User: The target is a bacterial transcriptional activator domain-containing protein from Paenibacillus, possibly just one domain of it.

Target sequence: MFRRDYLLRMVEEMTEMIGKVFELKQKKMHIDALWELDEWLKRQFRLNSQLLNSLPVEDIIDLFRLGDGVEVDKVQQVARIMEEEGRVYMDQGLTDQALVRWMKALHLYLYSLLHGANREILSASERVAALQEEIKGYELSEKTERLMALYHEKAGRYDEAENSWYRLSRQDQYAQEAAEFYKRLLLHEDAQLEQGGLPRTEVEEGLRELQGR

Starting minibinder: QSDLDRRFADYNDDFSRRELYVEYLRNIAEQGSDDDADADEAQALRLGARLGFSPDEARELIREFR

A model of the two together, with the target as the first chain:
């Protein structure tokens, strides 16, 4: 509709700014690259990088509440800015600063996708996959891992969702939720479970193991 | 590496919750428009609460930048 044209123009402008950041990064002008990202946050969202990197992800999301919902497309844009900040820090070899930003960006992407972000104008699924590869081998926070489990289930990747629930269910507070995951899977046809990488016998075994704890 | 990179990477080094809020409010005053005023104020109040300011404290600080 008319709002879609406005949103597409906003995405085009952000893409141009990210292109400028990439060129500055290639020239090793990291301070200028970070400045461009910070200026976008200030102008577009009335925020800034220092603030976002100081807030827990739940408080970042709360900044975008509108009535009983969240402006999830804006959350996705913030996630992209924080992802690009992380890439600038990684280009400098500052891995810890990059990882902190990437962990927040991943959470924000997952949240947006689970809460109805427009899938057609965005590549958030591609950004999630890219971030997962970059942070492969690092432990996610419990809250982010839970969103990852729900995201994979929604995408029909049941073996990946189980991996996340397995890591989470070491703690009692997530054991009930993990059991509910298996119960939802038992409602699917065998063919769908096999397509998702988790045959019915494995679903039944996983549930049984949680119930015998 | 420059102080700017460190300031963007390390919140706990030089900034209190008050300094973060004041910088944010200053930016709203510089970047905001009348069309955004109600939304900017609502966001500022939510952020103030998340930073641990009472509603009265947050409103007083918001007023100082108007």

How does this design sit?

Reply: Every structure and outcome here is computed, and none is measured. The binder's second helix lies along target Lys42 to Leu51. Its third helix forms salt bridges with target Arg46 and Asp59, touches a patch of leucines, and hydrogen-bonds to the backbone around target Leu63.

User: What does Y24F/R50M do?

Reply: Binder Tyr24 touches target Arg46, Leu47 and Leu51, while Arg50 touches target Asp62 and pairs with Asp59. The mutant scores level with the start, which is kept. In a shifted pose, Phe24 loses Leu51, and Met50 gives up the salt bridge but reaches target Leu63. Gains and losses may cancel.

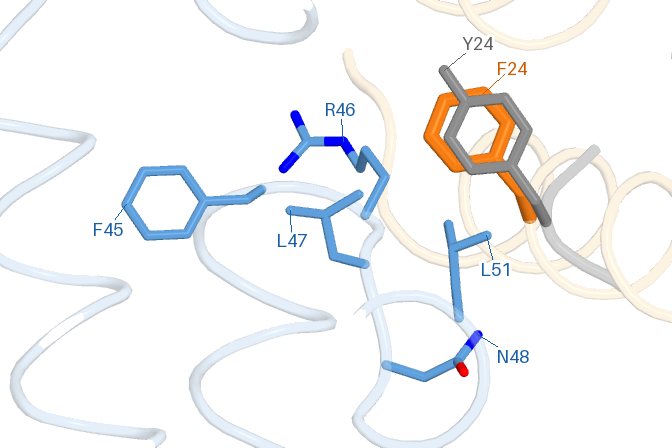
Y24F beside target Arg46, Leu47 and Leu51, with the old side chain gray, the new one orange and target residues blue. Throughout, dashed lines are the polar contacts of just the one model drawn; a bond that most other predictions lack is treated as absent in the text.

User: And A9G/Y24V?

Reply: Binder Ala9 has no steady target contact, and Tyr24 lies against target Arg46, Leu47 and Leu51. The pair is predicted to destabilize the complex greatly and is dropped. No reliable pose emerges. Glycine may loosen the first helix and valine offers less surface, but their effects cannot be separated.

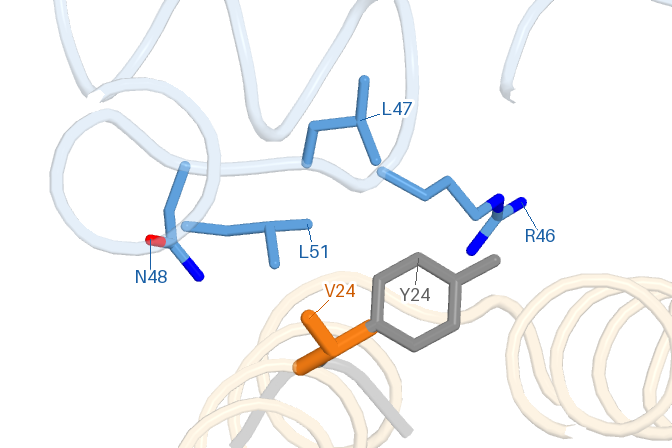
Y24V with target Arg46, Leu47, Asn48 and Leu51.

User: What about Q1L?

Reply: Gln1, at the binder's tip, makes no lasting contact. Predicted binding is essentially unchanged, so the start stays. Leucine finds no partner either.

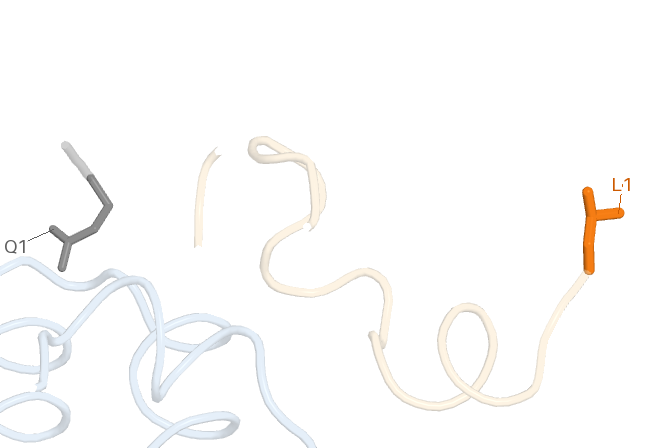
Q1L, with the old binder overlaid on the new pose and no target residue close enough to draw.

User: How does N27A fare?

Reply: Binder Asn27 touches target Lys42 and hydrogen-bonds to its backbone. The mutant is a far poorer predicted binder and is discarded. Its placement is too uncertain to read contacts from. Alanine's side chain cannot hydrogen-bond, so the amide probably helps anchor this helix.

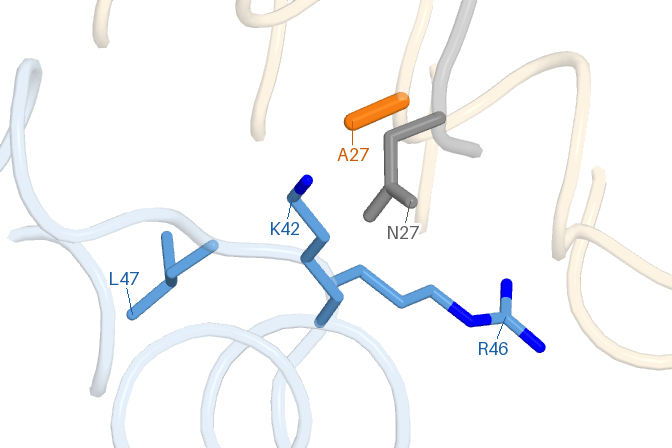
N27A with target Lys42, Arg46 and Leu47.

User: What happens with F15P/D40S?

Reply: Binder Phe15 rests against target Gln50, and Asp40 forms a salt bridge with target Arg46. This mutant scores below the start and is set aside. Pro15 still meets Gln50, but Ser40 only grazes Arg46. As the pose moves, binder Asp34 replaces Asp36 as a partner of that arginine. Poorer charge pairing is a plausible cause, though proline may contribute.

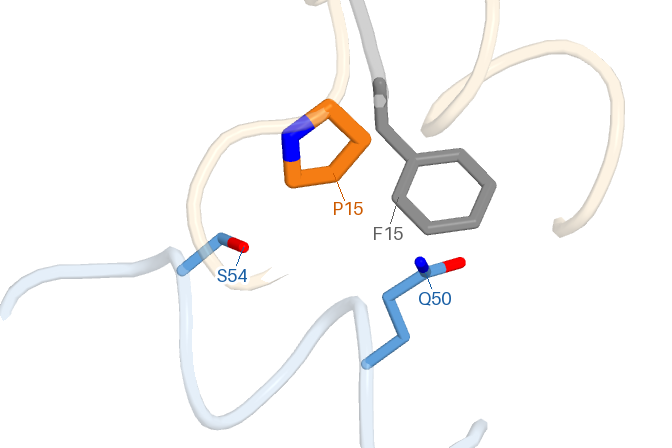
F15P with target Gln50 and Ser54.

User: And Q31Y/A39P?

Reply: Binder Gln31 touches target Arg43 and Arg46, while Ala39 has no steady partner. Predicted binding hardly changes, and neither swap is kept. Tyr31 adds contact with target Lys42 and hydrogen bonds to target Glu39 and Arg46, but binder Asp36 loses its salt bridge in the shifted pose. That loss, or proline straining the third helix, may offset the gains.

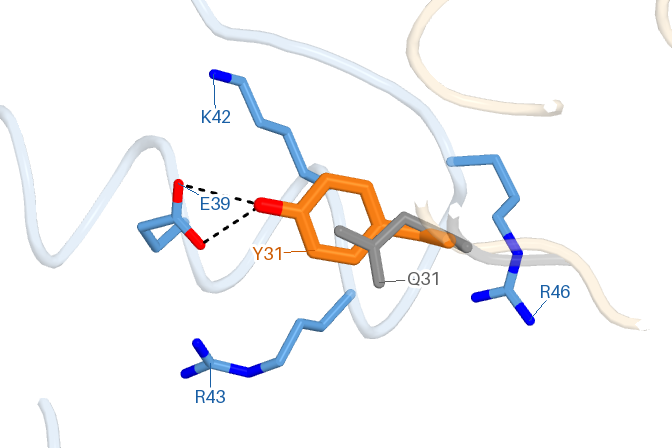
Q31Y with target Glu39, Lys42, Arg43 and Arg46.

User: What does N27D do?

Reply: It replaces the binder amide that bonds to the backbone of target Lys42. The swap is predicted to weaken binding and is not kept. Asp27 still touches Lys42 but bonds to target Asn48 instead, and binder Tyr24 slips off target Arg46 and Leu47. Aspartate's side chain cannot donate a hydrogen bond to a backbone carbonyl, which may explain why it, like alanine, falls short.

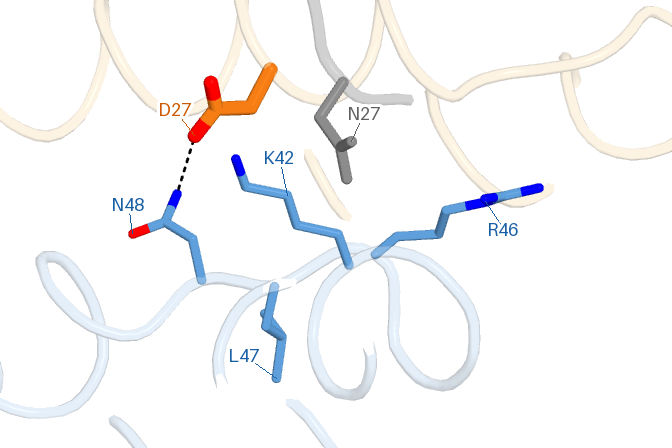
N27D with target Lys42, Arg46, Leu47 and Asn48.

User: What about Q31Y/R50K?

Reply: Binder Gln31 meets target Arg43 and Arg46, and Arg50 has a salt bridge to target Asp59. The pair is predicted to stabilize the complex and becomes the best design so far. Tyr31 hydrogen-bonds to target Glu39 and lies against Lys42 and Arg43, whose long aliphatic stems suit a ring. Lys50 pairs with both target Asp59 and Asp62. The pose also shifts, letting binder Asn27 bond to the backbone of target Arg46. Either swap, or both, could be responsible.

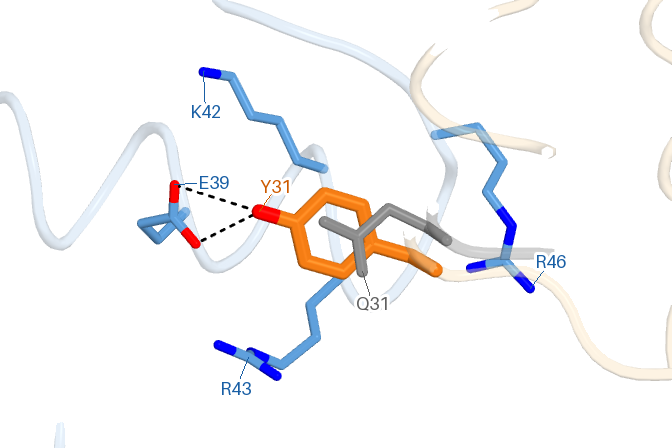
Q31Y among target Glu39, Lys42, Arg43 and Arg46.

User: How does D36F do on that design?

Reply: Binder Asp36 forms a salt bridge with target Arg46. The mutant scores below the best design so far and is dropped. Phe36 has no steady contact, and binder Asn27 also lets go of that arginine. The acid probably helps hold it in place.

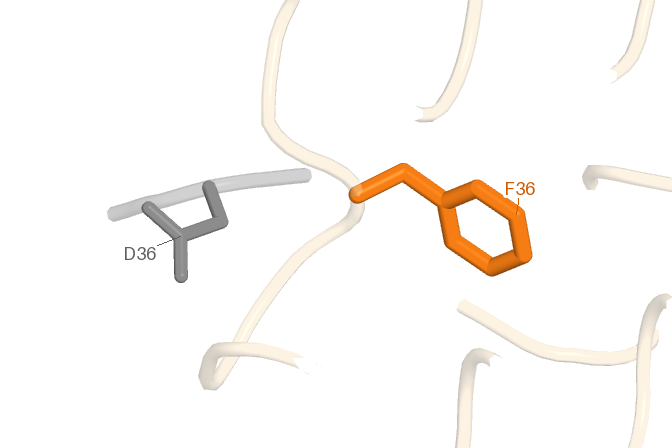
D36F, with the old binder overlaid on the new pose and no target residue close enough to draw.

User: And Q43M?

Reply: Binder Gln43 hydrogen-bonds to the backbone of target Phe45 and touches target Leu63. This swap is predicted to strengthen binding and is carried forward. Met43 nestles against target Leu47, Leu63 and Phe64. A flexible, nonpolar side chain apparently suits this greasy patch well enough to outweigh the lost hydrogen bond.

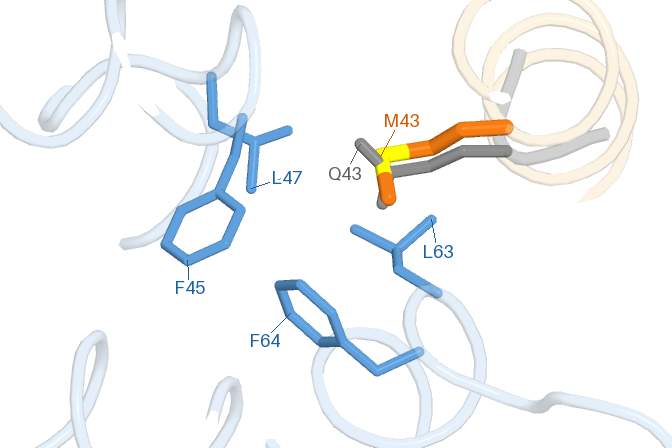
Q43M with target Phe45, Leu47, Leu63 and Phe64.

User: What comes of L20I/Y31E?

Reply: Binder Leu20 touches target Gln50 and Leu51. Tyr31 lies against target Lys42 and Arg43 and hydrogen-bonds to Glu39 and Arg46. The mutant scores far below the best design so far, which stands. Ile20 keeps both neighbors, whereas Glu31 loses both hydrogen bonds and may be repelled by target Glu39. That points toward position 31, without isolating it.

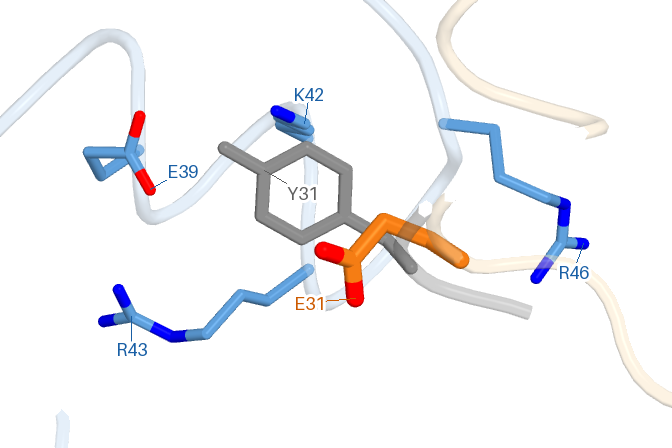
Y31E with target Glu39, Lys42, Arg43 and Arg46.

User: And F15E/D40F?

Reply: Binder Phe15 contacts target Gln50, and Asp40 pairs with target Arg46. The result is a much poorer predicted binder, so both swaps are dropped. The pose shifts and Glu15 loses contact, while Phe40 touches target Phe45 and Arg46 but cannot form a salt bridge. Both mutants lacking Asp40 fare worse, suggesting its charge matters, although both also replace Phe15.

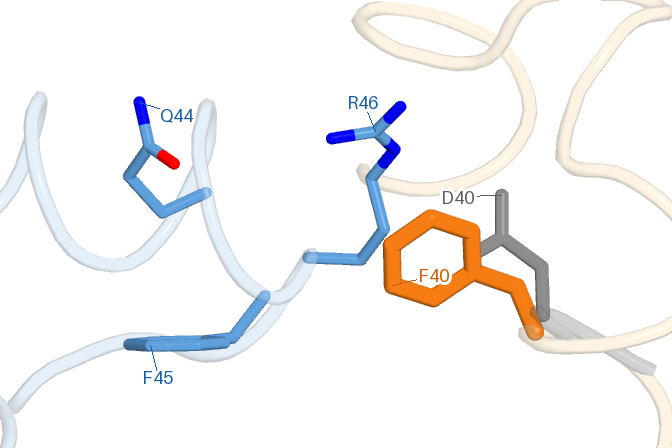
D40F with target Gln44, Phe45 and Arg46.

User: What does Y24V/A39E do?

Reply: Binder Tyr24 now touches target Arg46 and Leu47, and Ala39 has no steady contact. Together the swaps are predicted to stabilize the complex, giving a new best design so far. Val24 only brushes the target. Binder Glu39 forms a salt bridge with target Lys74, despite the like charge of target Glu71 nearby, and binder Asn27 gains a bond to the backbone of target Leu47. These gains may explain the result. Valine is evidently tolerated here, so its earlier setback may reflect Gly9 or the different surrounding residues.

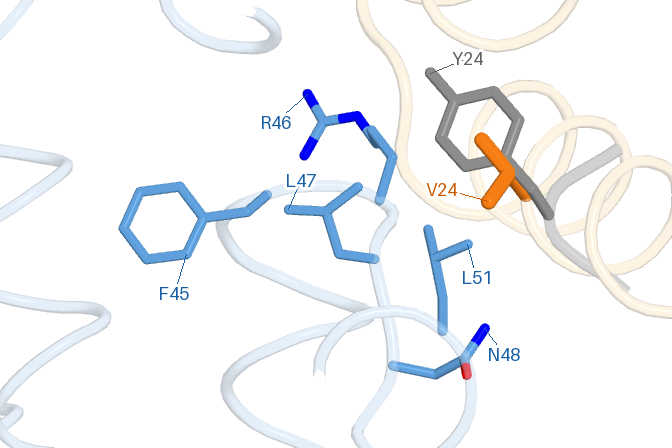
Y24V with target Phe45, Arg46, Leu47, Asn48 and Leu51.

User: How about D36K/L47F?

Reply: Binder Asp36 pairs with target Arg46, and binder Leu47 touches target Leu51 and Leu63. The pair is predicted to weaken binding sharply and is discarded. Lys36 finds no partner, Phe47 keeps only Leu63, and binder Arg46 loses its bond to the backbone of target Asp62. Reversing the charge near an arginine and fitting a bulky ring among leucines could both be costly.

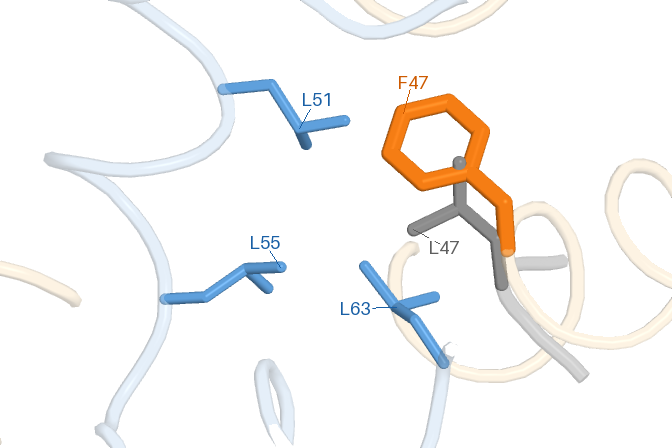
L47F with target Leu51, Leu55 and Leu63.

User: What about S16T?

Reply: Ser16 sits in a binder loop without steady target contact. The mutant scores about the same as the best design so far, which stays. Threonine, a similar side chain, does not engage the target either.

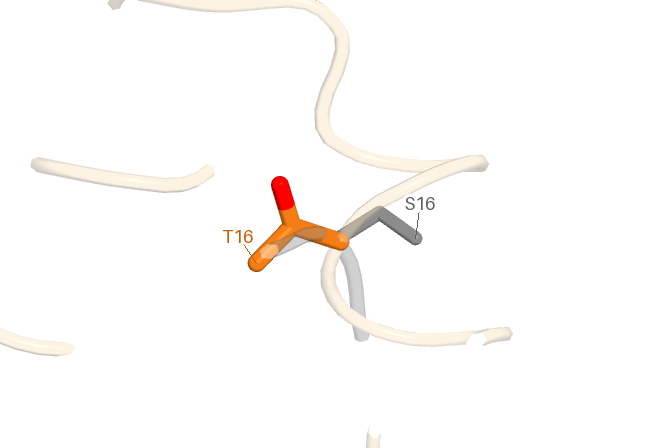
S16T, with no target residue close enough to draw.

User: And E23S?

Reply: Binder Glu23 forms a salt bridge with target Lys42. Predicted binding holds roughly steady, and the swap is not adopted. Ser23 hydrogen-bonds to target Asn48, so one polar contact may substitute for the other.

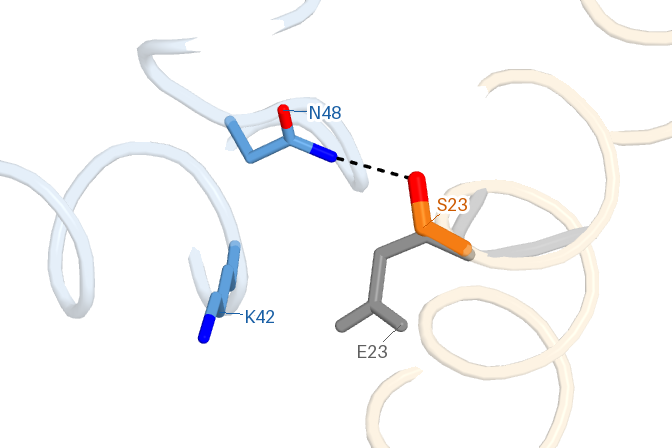
E23S with target Lys42 and Asn48.

User: What does N12I/S16T do?

Reply: Binder Asn12 grazes target Ser54, and Ser16 has no steady partner. The mutant is a poorer predicted binder and is dropped. Neither new residue holds a contact, and binder Glu39 loses its salt bridge to target Lys74. Since S16T alone is neutral, suspicion falls on Ile12, but the contacts do not explain that distant effect.

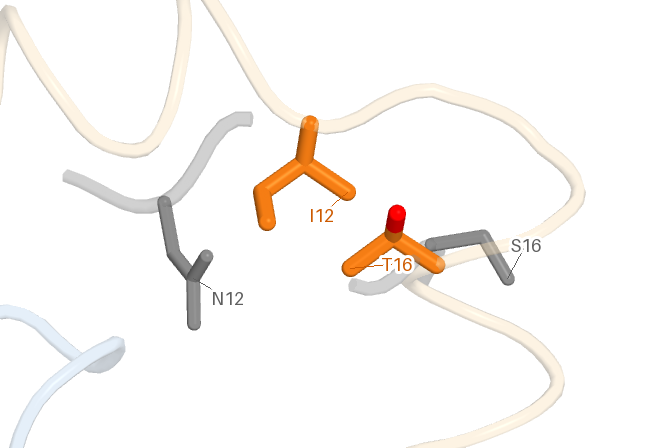
N12I/S16T, with the old binder overlaid on the new pose and no target residue close enough to draw.

User: Which design is best overall?

Reply: The one carrying Y24V/Q31Y/A39E/Q43M/R50K. It scores far above the start, and its interface is predicted with confidence.

Final sequence: QSDLDRRFADYNDDFSRRELYVEVLRNIAEYGSDDDADEDEAMALRLGAKLGFSPDEARELIREFR

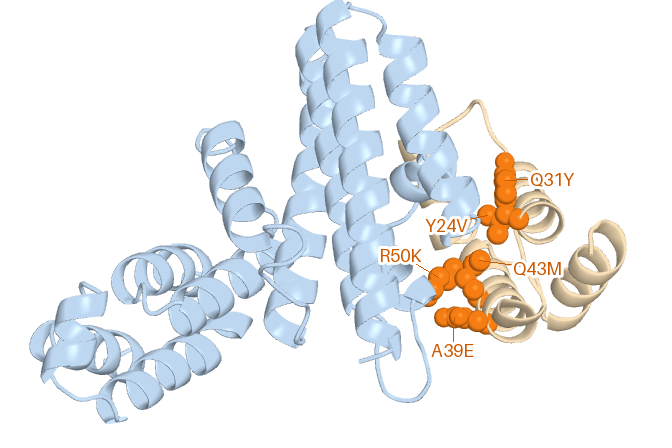
The final complex, with the target pale blue, the binder pale orange and the side chains that differ from the start as orange spheres.

User: What does this target want from a binder?

Reply: The predictions favor surrounding target Arg46, with binder Asp36 and Asp40 meeting its charge and Asn27 bonding to the backbone there. They also favor flexible, nonpolar side chains against the target's leucines, namely binder Met43 and Leu47, with Leu20 nearby. Binder Arg46 holds the backbone around target Leu63, though no swap tests it.

With less certainty, since these arrive in pairs, they favor binder Tyr31 by target Glu39, Lys42 and Arg43, binder Lys50 between target Asp59 and Asp62, and binder Glu39 facing target Lys74. Binder positions 1, 16 and 23 tolerate the swaps tried, and 24 can do without its ring in the final setting.

The predictions argue against replacing binder Asn27 or removing the acids around target Arg46. On evidence from paired swaps, it is also best to avoid an acid at binder position 31, a ring at 47, glycine at 9, isoleucine at 12, and proline or glutamate at 15.